User: The target is intraflagellar transport protein 80 homolog, or a portion of it. What kind of site does it offer this 88-residue minibinder?

Target sequence: MLRSTLAQQGTPVYSVAWGPDSEKVLYTSGKQLIIKPLQPNAKVLQWKAHDGVILKVDWNSVNDLILSAGEDCKYKVWDSYGRLLYSSQPHEYPVTSVAWALDGELFAVGS

Starting binder: MESFLDLPPEEEVERAFERVKEFLSQGFTLGLLKRKDSGSPDRGKEFYYDPENDRIYVRDFGPSVSDEEAREALERFAEVFERYLRRR

Structure prediction before any mutation:
Amino acid sequence: MLRSTLAQQGTPVYSVAWGPDSEKVLYTSGKQLIIKPLQPNAKVLQWKAHDGVILKVDWNSVNDLILSAGEDCKYKVWDSYGRLLYSSQPHEYPVTSVAWALDGELFAVGS
Amino acid sequence: MESFLDLPPEEEVERAFERVKEFLSQGFTLGLLKRKDSGSPDRGKEFYYDPENDRIYVRDFGPSVSDEEAREALERFAEVFERYLRRR
């Protein structure tokens, strides 16, 4: 249901993640990341995060940081305000998967 | 800056690093990020496998995480693998 509703905005949603207290949803829209609070009338945060289609996100509740990865062959780390902390060197292929370890320090990246 | 993660092996440490190399050799990258506690920028390090040298290479993306911090993080990662293998 959530994916169907978001896809009706004209761009497929490839990845969805909950925020730390389950009060916000992070999802992909082409090259953009969107953080949508569940609270009605709360401000939606949206920004261009990659130079290609974003394929995966993960939001860790311990460090409150966001991983994103996509067809520009990079992964990136953002804070919960959409500020870029790190951008990887380009990988040989699109980065298709990212995941935080539970402690919020280690993460894994797959192409 | 790229470098080798070069530490004298102890038997338990050597076994742990073999698990990390096995994981990385499947095409994964591992990353480590240390959030600042105060006054310092966040620090990060990538780990990837070099099959020609059978070593773990590292790349910094920010002020460097020390080799000691990196080793400790990779050992924690490997311990999770060892627990699951023993549970089978």
């Amino acid at each position: 249901m959530l994916r169907s509703t978001l896809a009706q905005q004209g761009t497929p949603v490839y990845s969805v993640a909950w925020g730390p207290d389950s009060e916000k949803v992070l999802y992909t829209s082409g090259k953009q990341l969107i953080i949508k609070p569940l609270q009605p009338n709360a401000k939606v945060l949206q920004w261009k995060a990659h130079d290609g289609v974003i394929l995966k996100v993960d939001w860790n509740s311990v460090n409150d940081l966001i991983l994103s990865a996509g067809e520009d062959c990079k992964y990136k780390v953002w804070d919960s305000y959409g500020r870029l902390l790190y951008s990887s060197q380009p990988h040989e292929y699109p980065v298709t998967s990212v995941a935080w370890a539970l402690d919020g320090e280690l993460f894994a990246v797959g192409s | 800056m790229e470098s080798f993660l070069d530490l004298p092996p102890e038997e338990e440490v050597e076994r742990a690093f073999e698990r990390v190399k096995e994981f990385l050799s499947q095409g994964f990258t591992l990353g480590l990020l240390k959030r600042k506690d105060s006054g310092s920028p966040d620090r990060g390090k990538e780990f990837y496998y070099d099959p020609e040298n059978d070593r773990i290479y590292v790349r910094d993306f920010g002020p460097s995480v020390s080799d000691e911090e990196a080793r400790e993080a990779l050992e924690r990662f490997a311990e999770v693998f060892e627990r699951y293998l023993r549970r089978r």

Expert: The site consists of beta strands and their connecting loops, with hydrophobic, aromatic and charged side chains. The binder's second strand pairs with the target backbone at Glu105, Phe107 and Val109, and its second helix lies alongside. All structures and outcomes here are predictions from a structural model, plausible but untested by experiment.

User: Call the best design so far the parent sequence. What do G31A, R76E and F77A do to the starting binder?

Expert: This mutant is predicted to bind far more weakly, and it has no reliable placement on the target. In the parent sequence, Gly31 pairs with target Phe107, while on the second helix Arg76 forms a salt bridge with target Glu105 and Phe77 grazes Leu106. Charge repulsion or crowding by the new methyl group at position 31 could be responsible.

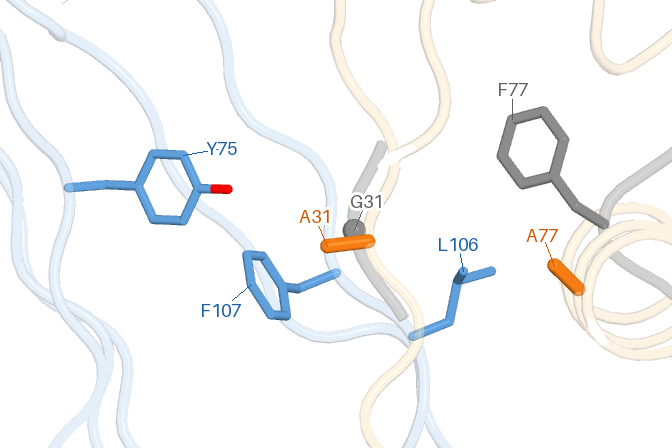
G31A and F77A near target Tyr75, Leu106 and Phe107, with old side chains gray, new ones orange and target residues blue. Each close-up shows one of several predicted models, with close polar atoms joined by dashes; a bond that most other predictions lack is treated as absent in the text.

User: What about L32Y and L33V, in the pairing strand?

Expert: Predicted affinity is lower. Binder Tyr32 rests against target Glu105 and Leu106, as leucine does. Val33 keeps the backbone bond to target Glu105 and the contact with Leu65, and adds Trp100. However, binder Lys34 stops packing against Glu105, so the larger ring may disturb its neighbors.

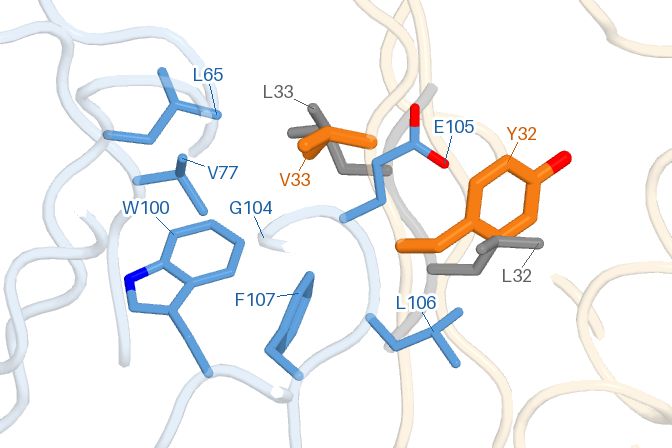
L32Y and L33V beside target Leu65, Trp100, Glu105 and Leu106.

User: And L32Y with D37P?

Expert: The pair scores below the parent sequence. No dependable bound arrangement emerges, so contacts cannot explain the result. Binder Asp37 lies in a loop with no lasting target contact, though proline could still alter that loop's shape.

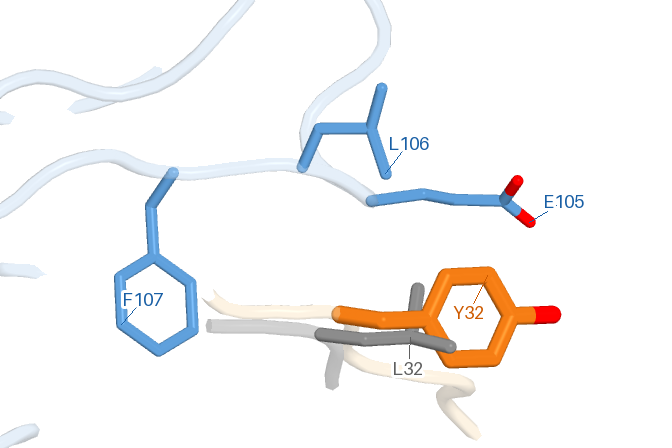
L32Y with target Glu105, Leu106 and Phe107.

User: How do F28Y, L32N and D42E fare?

Expert: They are expected to hurt badly, and the binder's position becomes uncertain. Polar asparagine plausibly fits poorly where binder Leu32 meets target Leu106. The two loop replacements, at positions beside target Gly110 and Leu85, could also contribute.

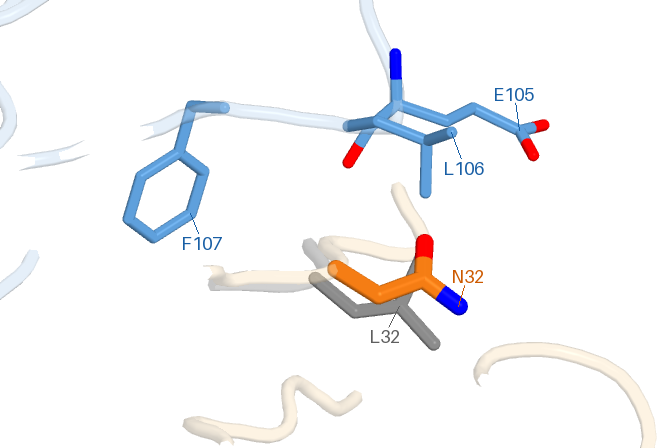
L32N with target Glu105, Leu106 and Phe107.

User: What if F28Y comes with R35P and D42I, all in loops?

Expert: This mutant is predicted to bind more tightly and becomes the parent sequence. Where binder Asp42 only brushes target Leu85, Ile42 packs against Leu85 and Tyr86, suggesting that this patch prefers a hydrophobic partner. Binder Tyr28 keeps the contact with target Gly110, and binder Leu33 gains Trp100. Pro35 gives up arginine's contact with target Leu65 and its hydrogen bond to the Asn63 backbone. No single replacement can take the credit.

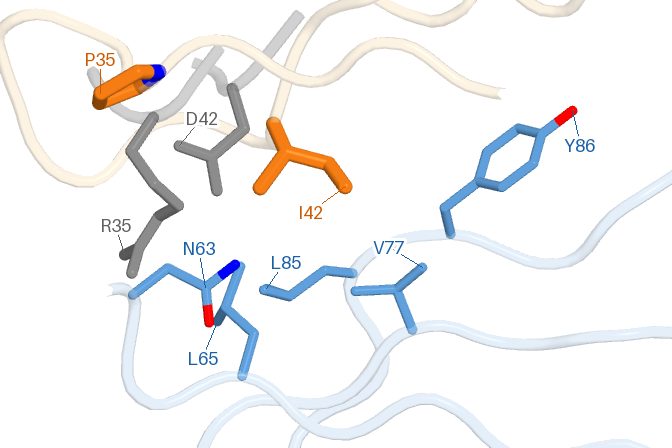
D42I and R35P near target Asn63, Leu65, Leu85 and Tyr86.

User: From there, what do L32Q, R76Y and Y84I do?

Expert: Predicted affinity is much lower. Binder Gln32 loses leucine's packing on target Leu106. Tyr76 makes hydrogen bonds to target Asp103 and Glu105 in place of arginine's salt bridges, and binder Lys34 loses its bridge too, probably leaving this acidic loop poorly compensated. On the second helix, Ile84 trades packing on target Leu102 for glancing contact with Ala101 and Leu106.

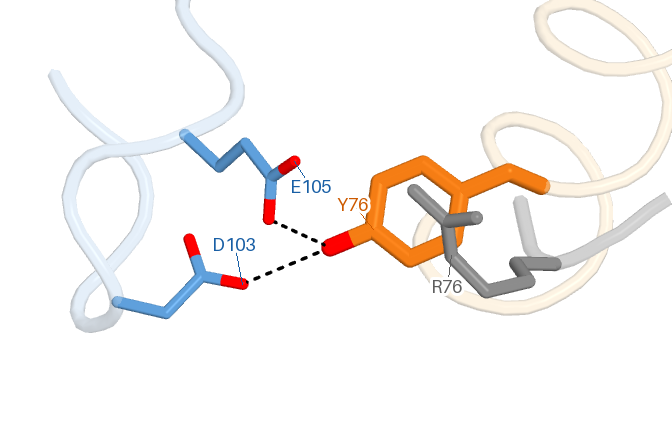
R76Y near target Asp103 and Glu105, with the old binder laid onto the new pose.

User: How about F23Y, L32F and F81H?

Expert: The mutant is predicted to bind more weakly. On the binder's first helix, Tyr23 loses phenylalanine's contact with target Ala108. Phe32 retains target Leu106 but not Glu105, and binder Lys34 loses its salt bridge. His81, on the second helix, makes no stable contact, nor does the residue it replaces. Binder Phe61 gains target Phe107, apparently too little to compensate.

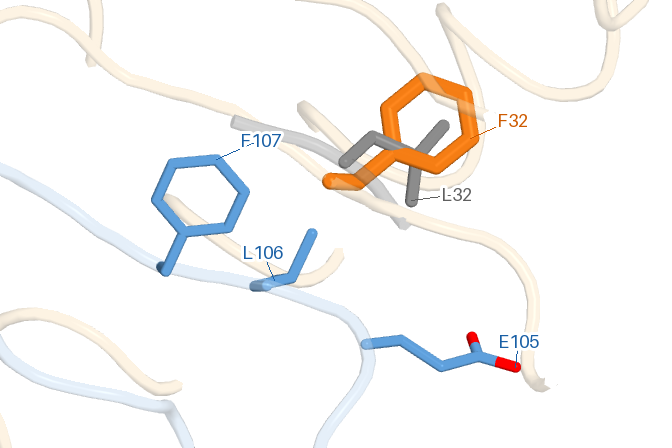
L32F beside target Glu105, Leu106 and Phe107.

User: What happens with Y28E and K34E?

Expert: They score far below the parent sequence, with no trustworthy pose. The binder loses the ring lying on target Gly110, and an acid replaces the lysine paired with target Glu105, where repulsion is a likely cost.

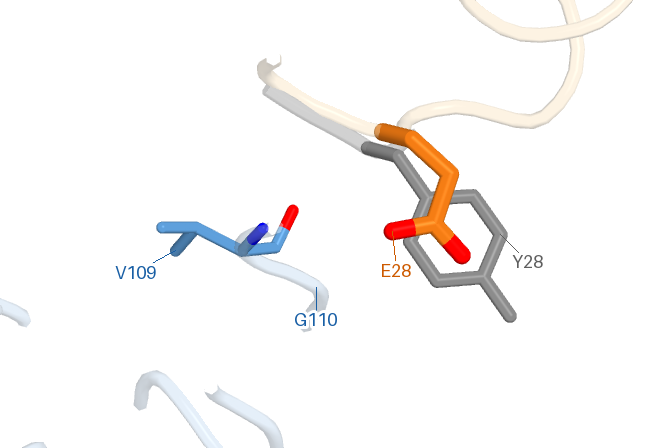
Y28E near target Val109 and Gly110.

User: And L33V with F61I?

Expert: Predicted affinity is higher, so both enter the parent sequence. Binder Val33 keeps its backbone bond and its contact with target Trp100, while exchanging packing on Leu65 for Glu105. In a binder loop, Ile61 reaches target Tyr86 and Phe107, where Phe61 packs only against Tyr86. Compact branched side chains may fit better here. The result also points toward L32Y as the liability in the earlier pairing with L33V.

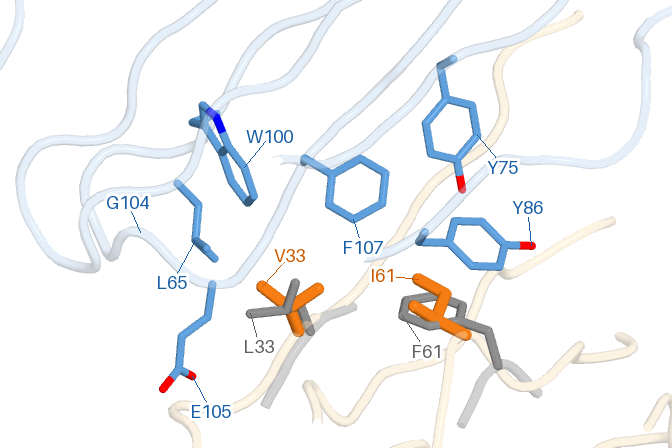
L33V and F61I among target Leu65, Tyr86, Trp100, Glu105 and Phe107.

User: What do L32Y, K34V and Y48F give?

Expert: This mutant is predicted to bind much more weakly. Binder Tyr32 only skims the target, and uncharged Val34 loses both the salt bridge and the packing with target Glu105. Position 48, in the binder's third strand, has no steady contact either way. Binder Phe23 and Glu46 also lose packing on target Ala108 and Tyr75, respectively, suggesting a wider loosening.

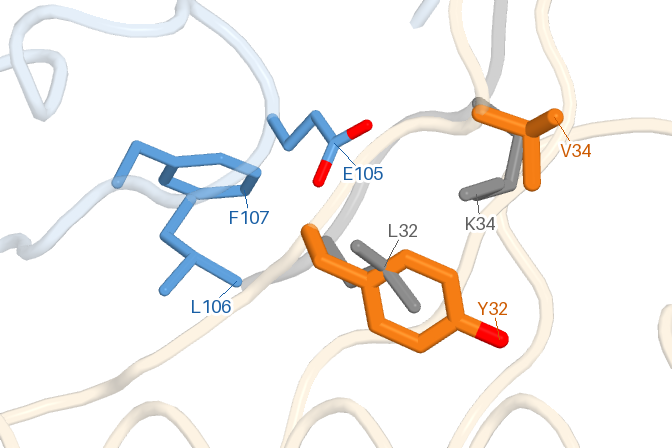
L32Y and K34V with target Glu105, Leu106 and Phe107.

User: Suppose K34V comes with F77S and E79K on the second helix?

Expert: That combination is expected to hurt greatly. Binder Val34 again loses target Glu105, and binder Arg76 loses its bridge to Asp103. Ser77 hydrogen-bonds to target Asp103 and packs against Leu106, while binder Val33 shifts its packing from Glu105 to Phe107. Position 79 holds no contact before or after. The lost charge pairs seem to outweigh the gains.

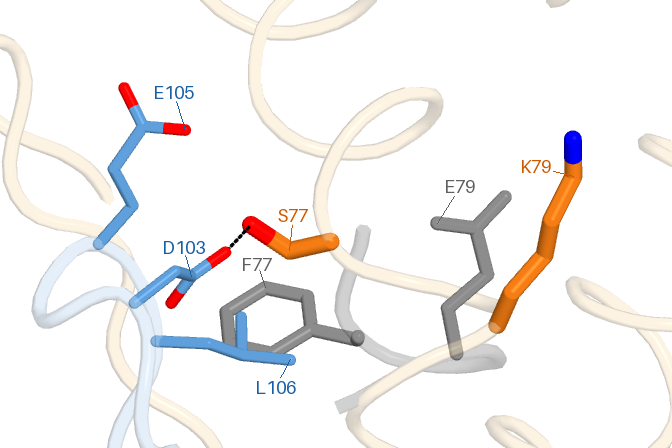
F77S and E79K near target Asp103, Glu105 and Leu106, with the old binder laid onto the new pose.

User: What about Y28M, I61F and R76Y?

Expert: Predicted affinity is far lower. Binder Met28 only grazes target Val109 and Gly110, and Phe61 keeps target Tyr86 but loses Phe107. Neutral Tyr76 replaces the salt bridges to the target's acidic loop with a faint touch on Asp103. Any of these could matter.

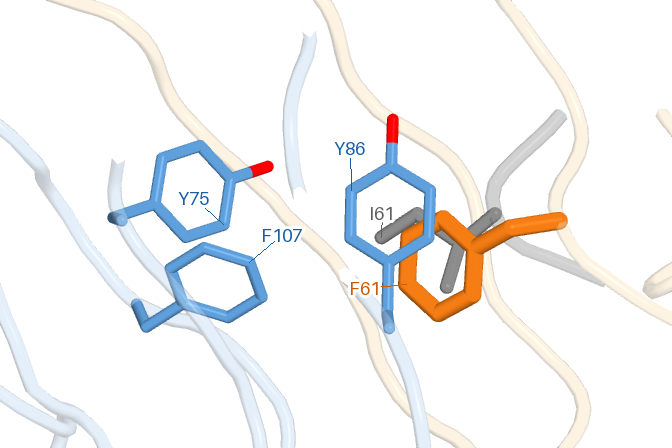
I61F beside target Tyr75, Tyr86 and Phe107.

User: How do T29V, E46D and R76E compare?

Expert: They score below the parent sequence. Binder Glu76 puts negative charge near target Asp103 and Glu105, which probably repel it. In the third strand, the shorter Asp46 keeps a hydrogen bond to target Tyr75 but loses the one to Tyr86, along with packing on both rings. In the pairing strand, Val29 retains target Val109 but lacks threonine's hydrogen bond to His91.

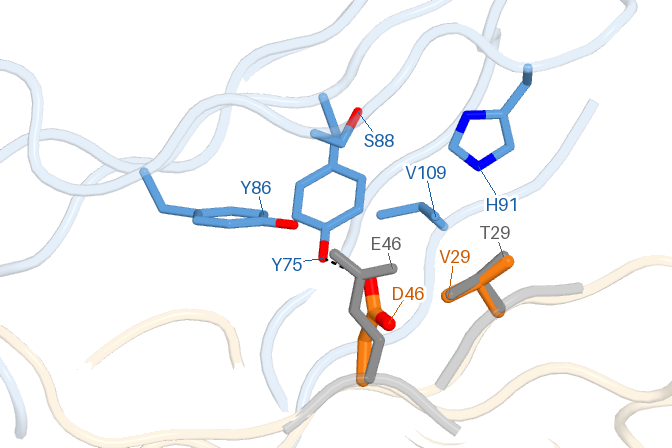
T29V and E46D near target Tyr75, Tyr86, His91 and Val109.

User: And T29E, K34R and E46R?

Expert: Weaker binding is predicted. Binder Glu29 keeps the hydrogen bonds to target His91 and Val109 and gains Tyr75, but no longer packs against Val109. Arg46 holds target Tyr86 and loses Tyr75. Arg34 preserves the salt bridge to target Glu105 without lysine's packing, and binder Val33 gains Phe107. These mixed changes offer no clear cause.

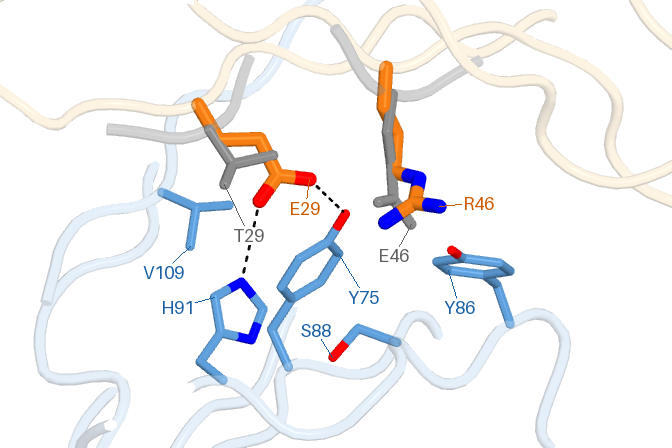
T29E and E46R near target Tyr75, Tyr86, His91 and Val109.

User: What follows from Y28R, K34H and I61S?

Expert: The mutant scores far below the parent sequence and cannot be placed with confidence. Mostly neutral histidine is probably a poor partner for target Glu105, serine offers little to Tyr86 and Phe107, and arginine removes the ring beside Gly110.

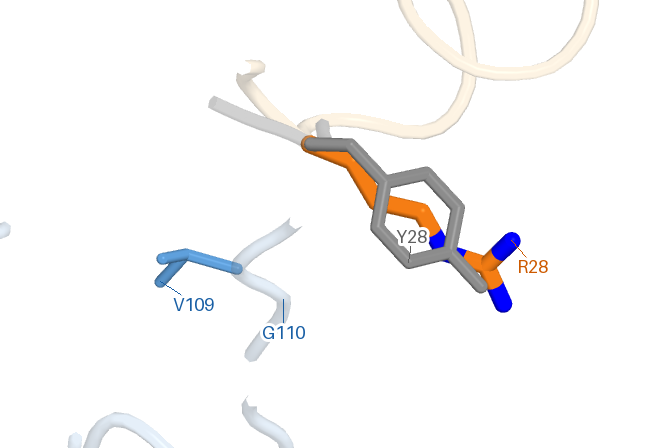
Y28R near target Val109 and Gly110.

User: What do T29V, F77S and Y84L do?

Expert: They are expected to help, and all three join the parent sequence. Binder Tyr84 has no steady contact by this stage, whereas Leu84 nestles against target Ser97, Val98, Ala99, Ala108 and Val109. This largely nonpolar surface plausibly suits leucine, although its effect is not isolated. Val29 keeps target Val109 without the His91 bond, and Ser77 grazes target Leu106 as phenylalanine does. Elsewhere, binder Glu79 gains target Ala101 and the Leu102 backbone, binder Val33 gains Phe107, and binder Phe23 loses Ala108.

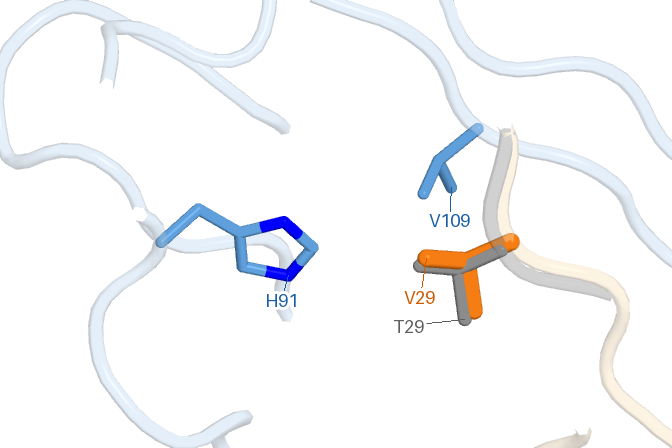
T29V beside target His91 and Val109.

User: And P9K, L32Y and K34V?

Expert: Predicted affinity is much lower, and the binder shifts on the target. Its loop position 9 makes no lasting contact either way. Tyr32 still meets target Glu105 and Leu106, but Val34 loses Glu105 and binder Arg76 loses its bridge to Asp103, again suggesting that these charge pairs matter. Binder Leu30 moves from target Leu106 to Ala108, Ser77 settles against Leu106, and Val29 loses its packing on Val109.

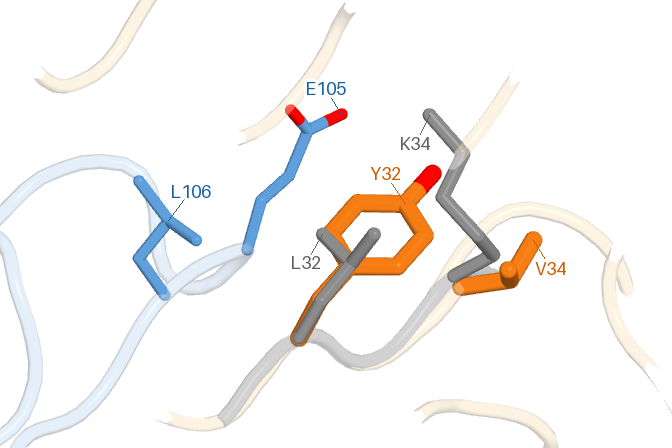
L32Y and K34V beside target Glu105 and Leu106.

User: Which design is best overall?

Expert: The one carrying F28Y, T29V, L33V, R35P, D42I, F61I, F77S and Y84L. It is predicted to bind far more tightly than the starting binder, with a confidently modelled interface.

Final binder: MESFLDLPPEEEVERAFERVKEFLSQGYVLGLVKPKDSGSPIRGKEFYYDPENDRIYVRDIGPSVSDEEAREALERSAEVFERLLRRR

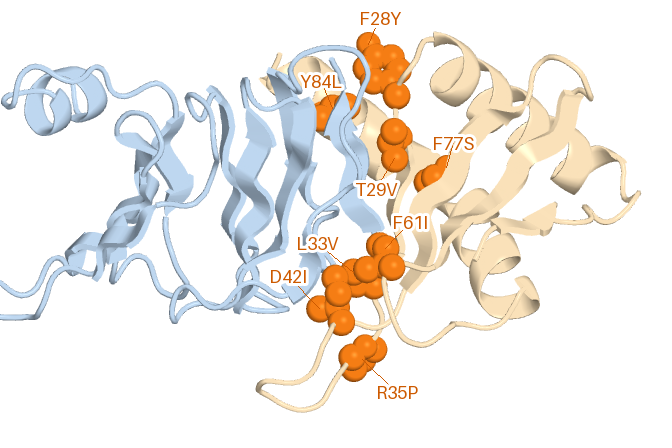
The whole final complex, with the target pale blue, the binder pale orange and side chains that differ from the start as orange spheres.

User: What does this target want from a binder?

Expert: The predictions favor a strand whose positions 29, 31 and 33 pair with the backbone of target Val109, Phe107 and Glu105. In the best design these are valine, glycine and valine, with Leu32 against target Leu106. Positive charge is favored opposite the target's acidic loop, with binder Lys34 meeting Glu105 and Arg76 bridging Asp103 and Glu105.

Around that core, the predictions favor an aromatic ring at binder position 28, isoleucines at 42 and 61 for the patch formed by target Leu85, Tyr86 and Phe107, and a glutamate at 46 long enough to reach target Tyr75 and Tyr86. On the second helix, binder Val80 and Leu84 cover nonpolar surface, while Arg83 and Arg87 pair with target Asp58.

They disfavor aromatic or polar replacements for binder Leu32, and every tried replacement of Lys34, Glu46 or Arg76. Because each mutant changes several residues, these preferences are inferences from recurring patterns.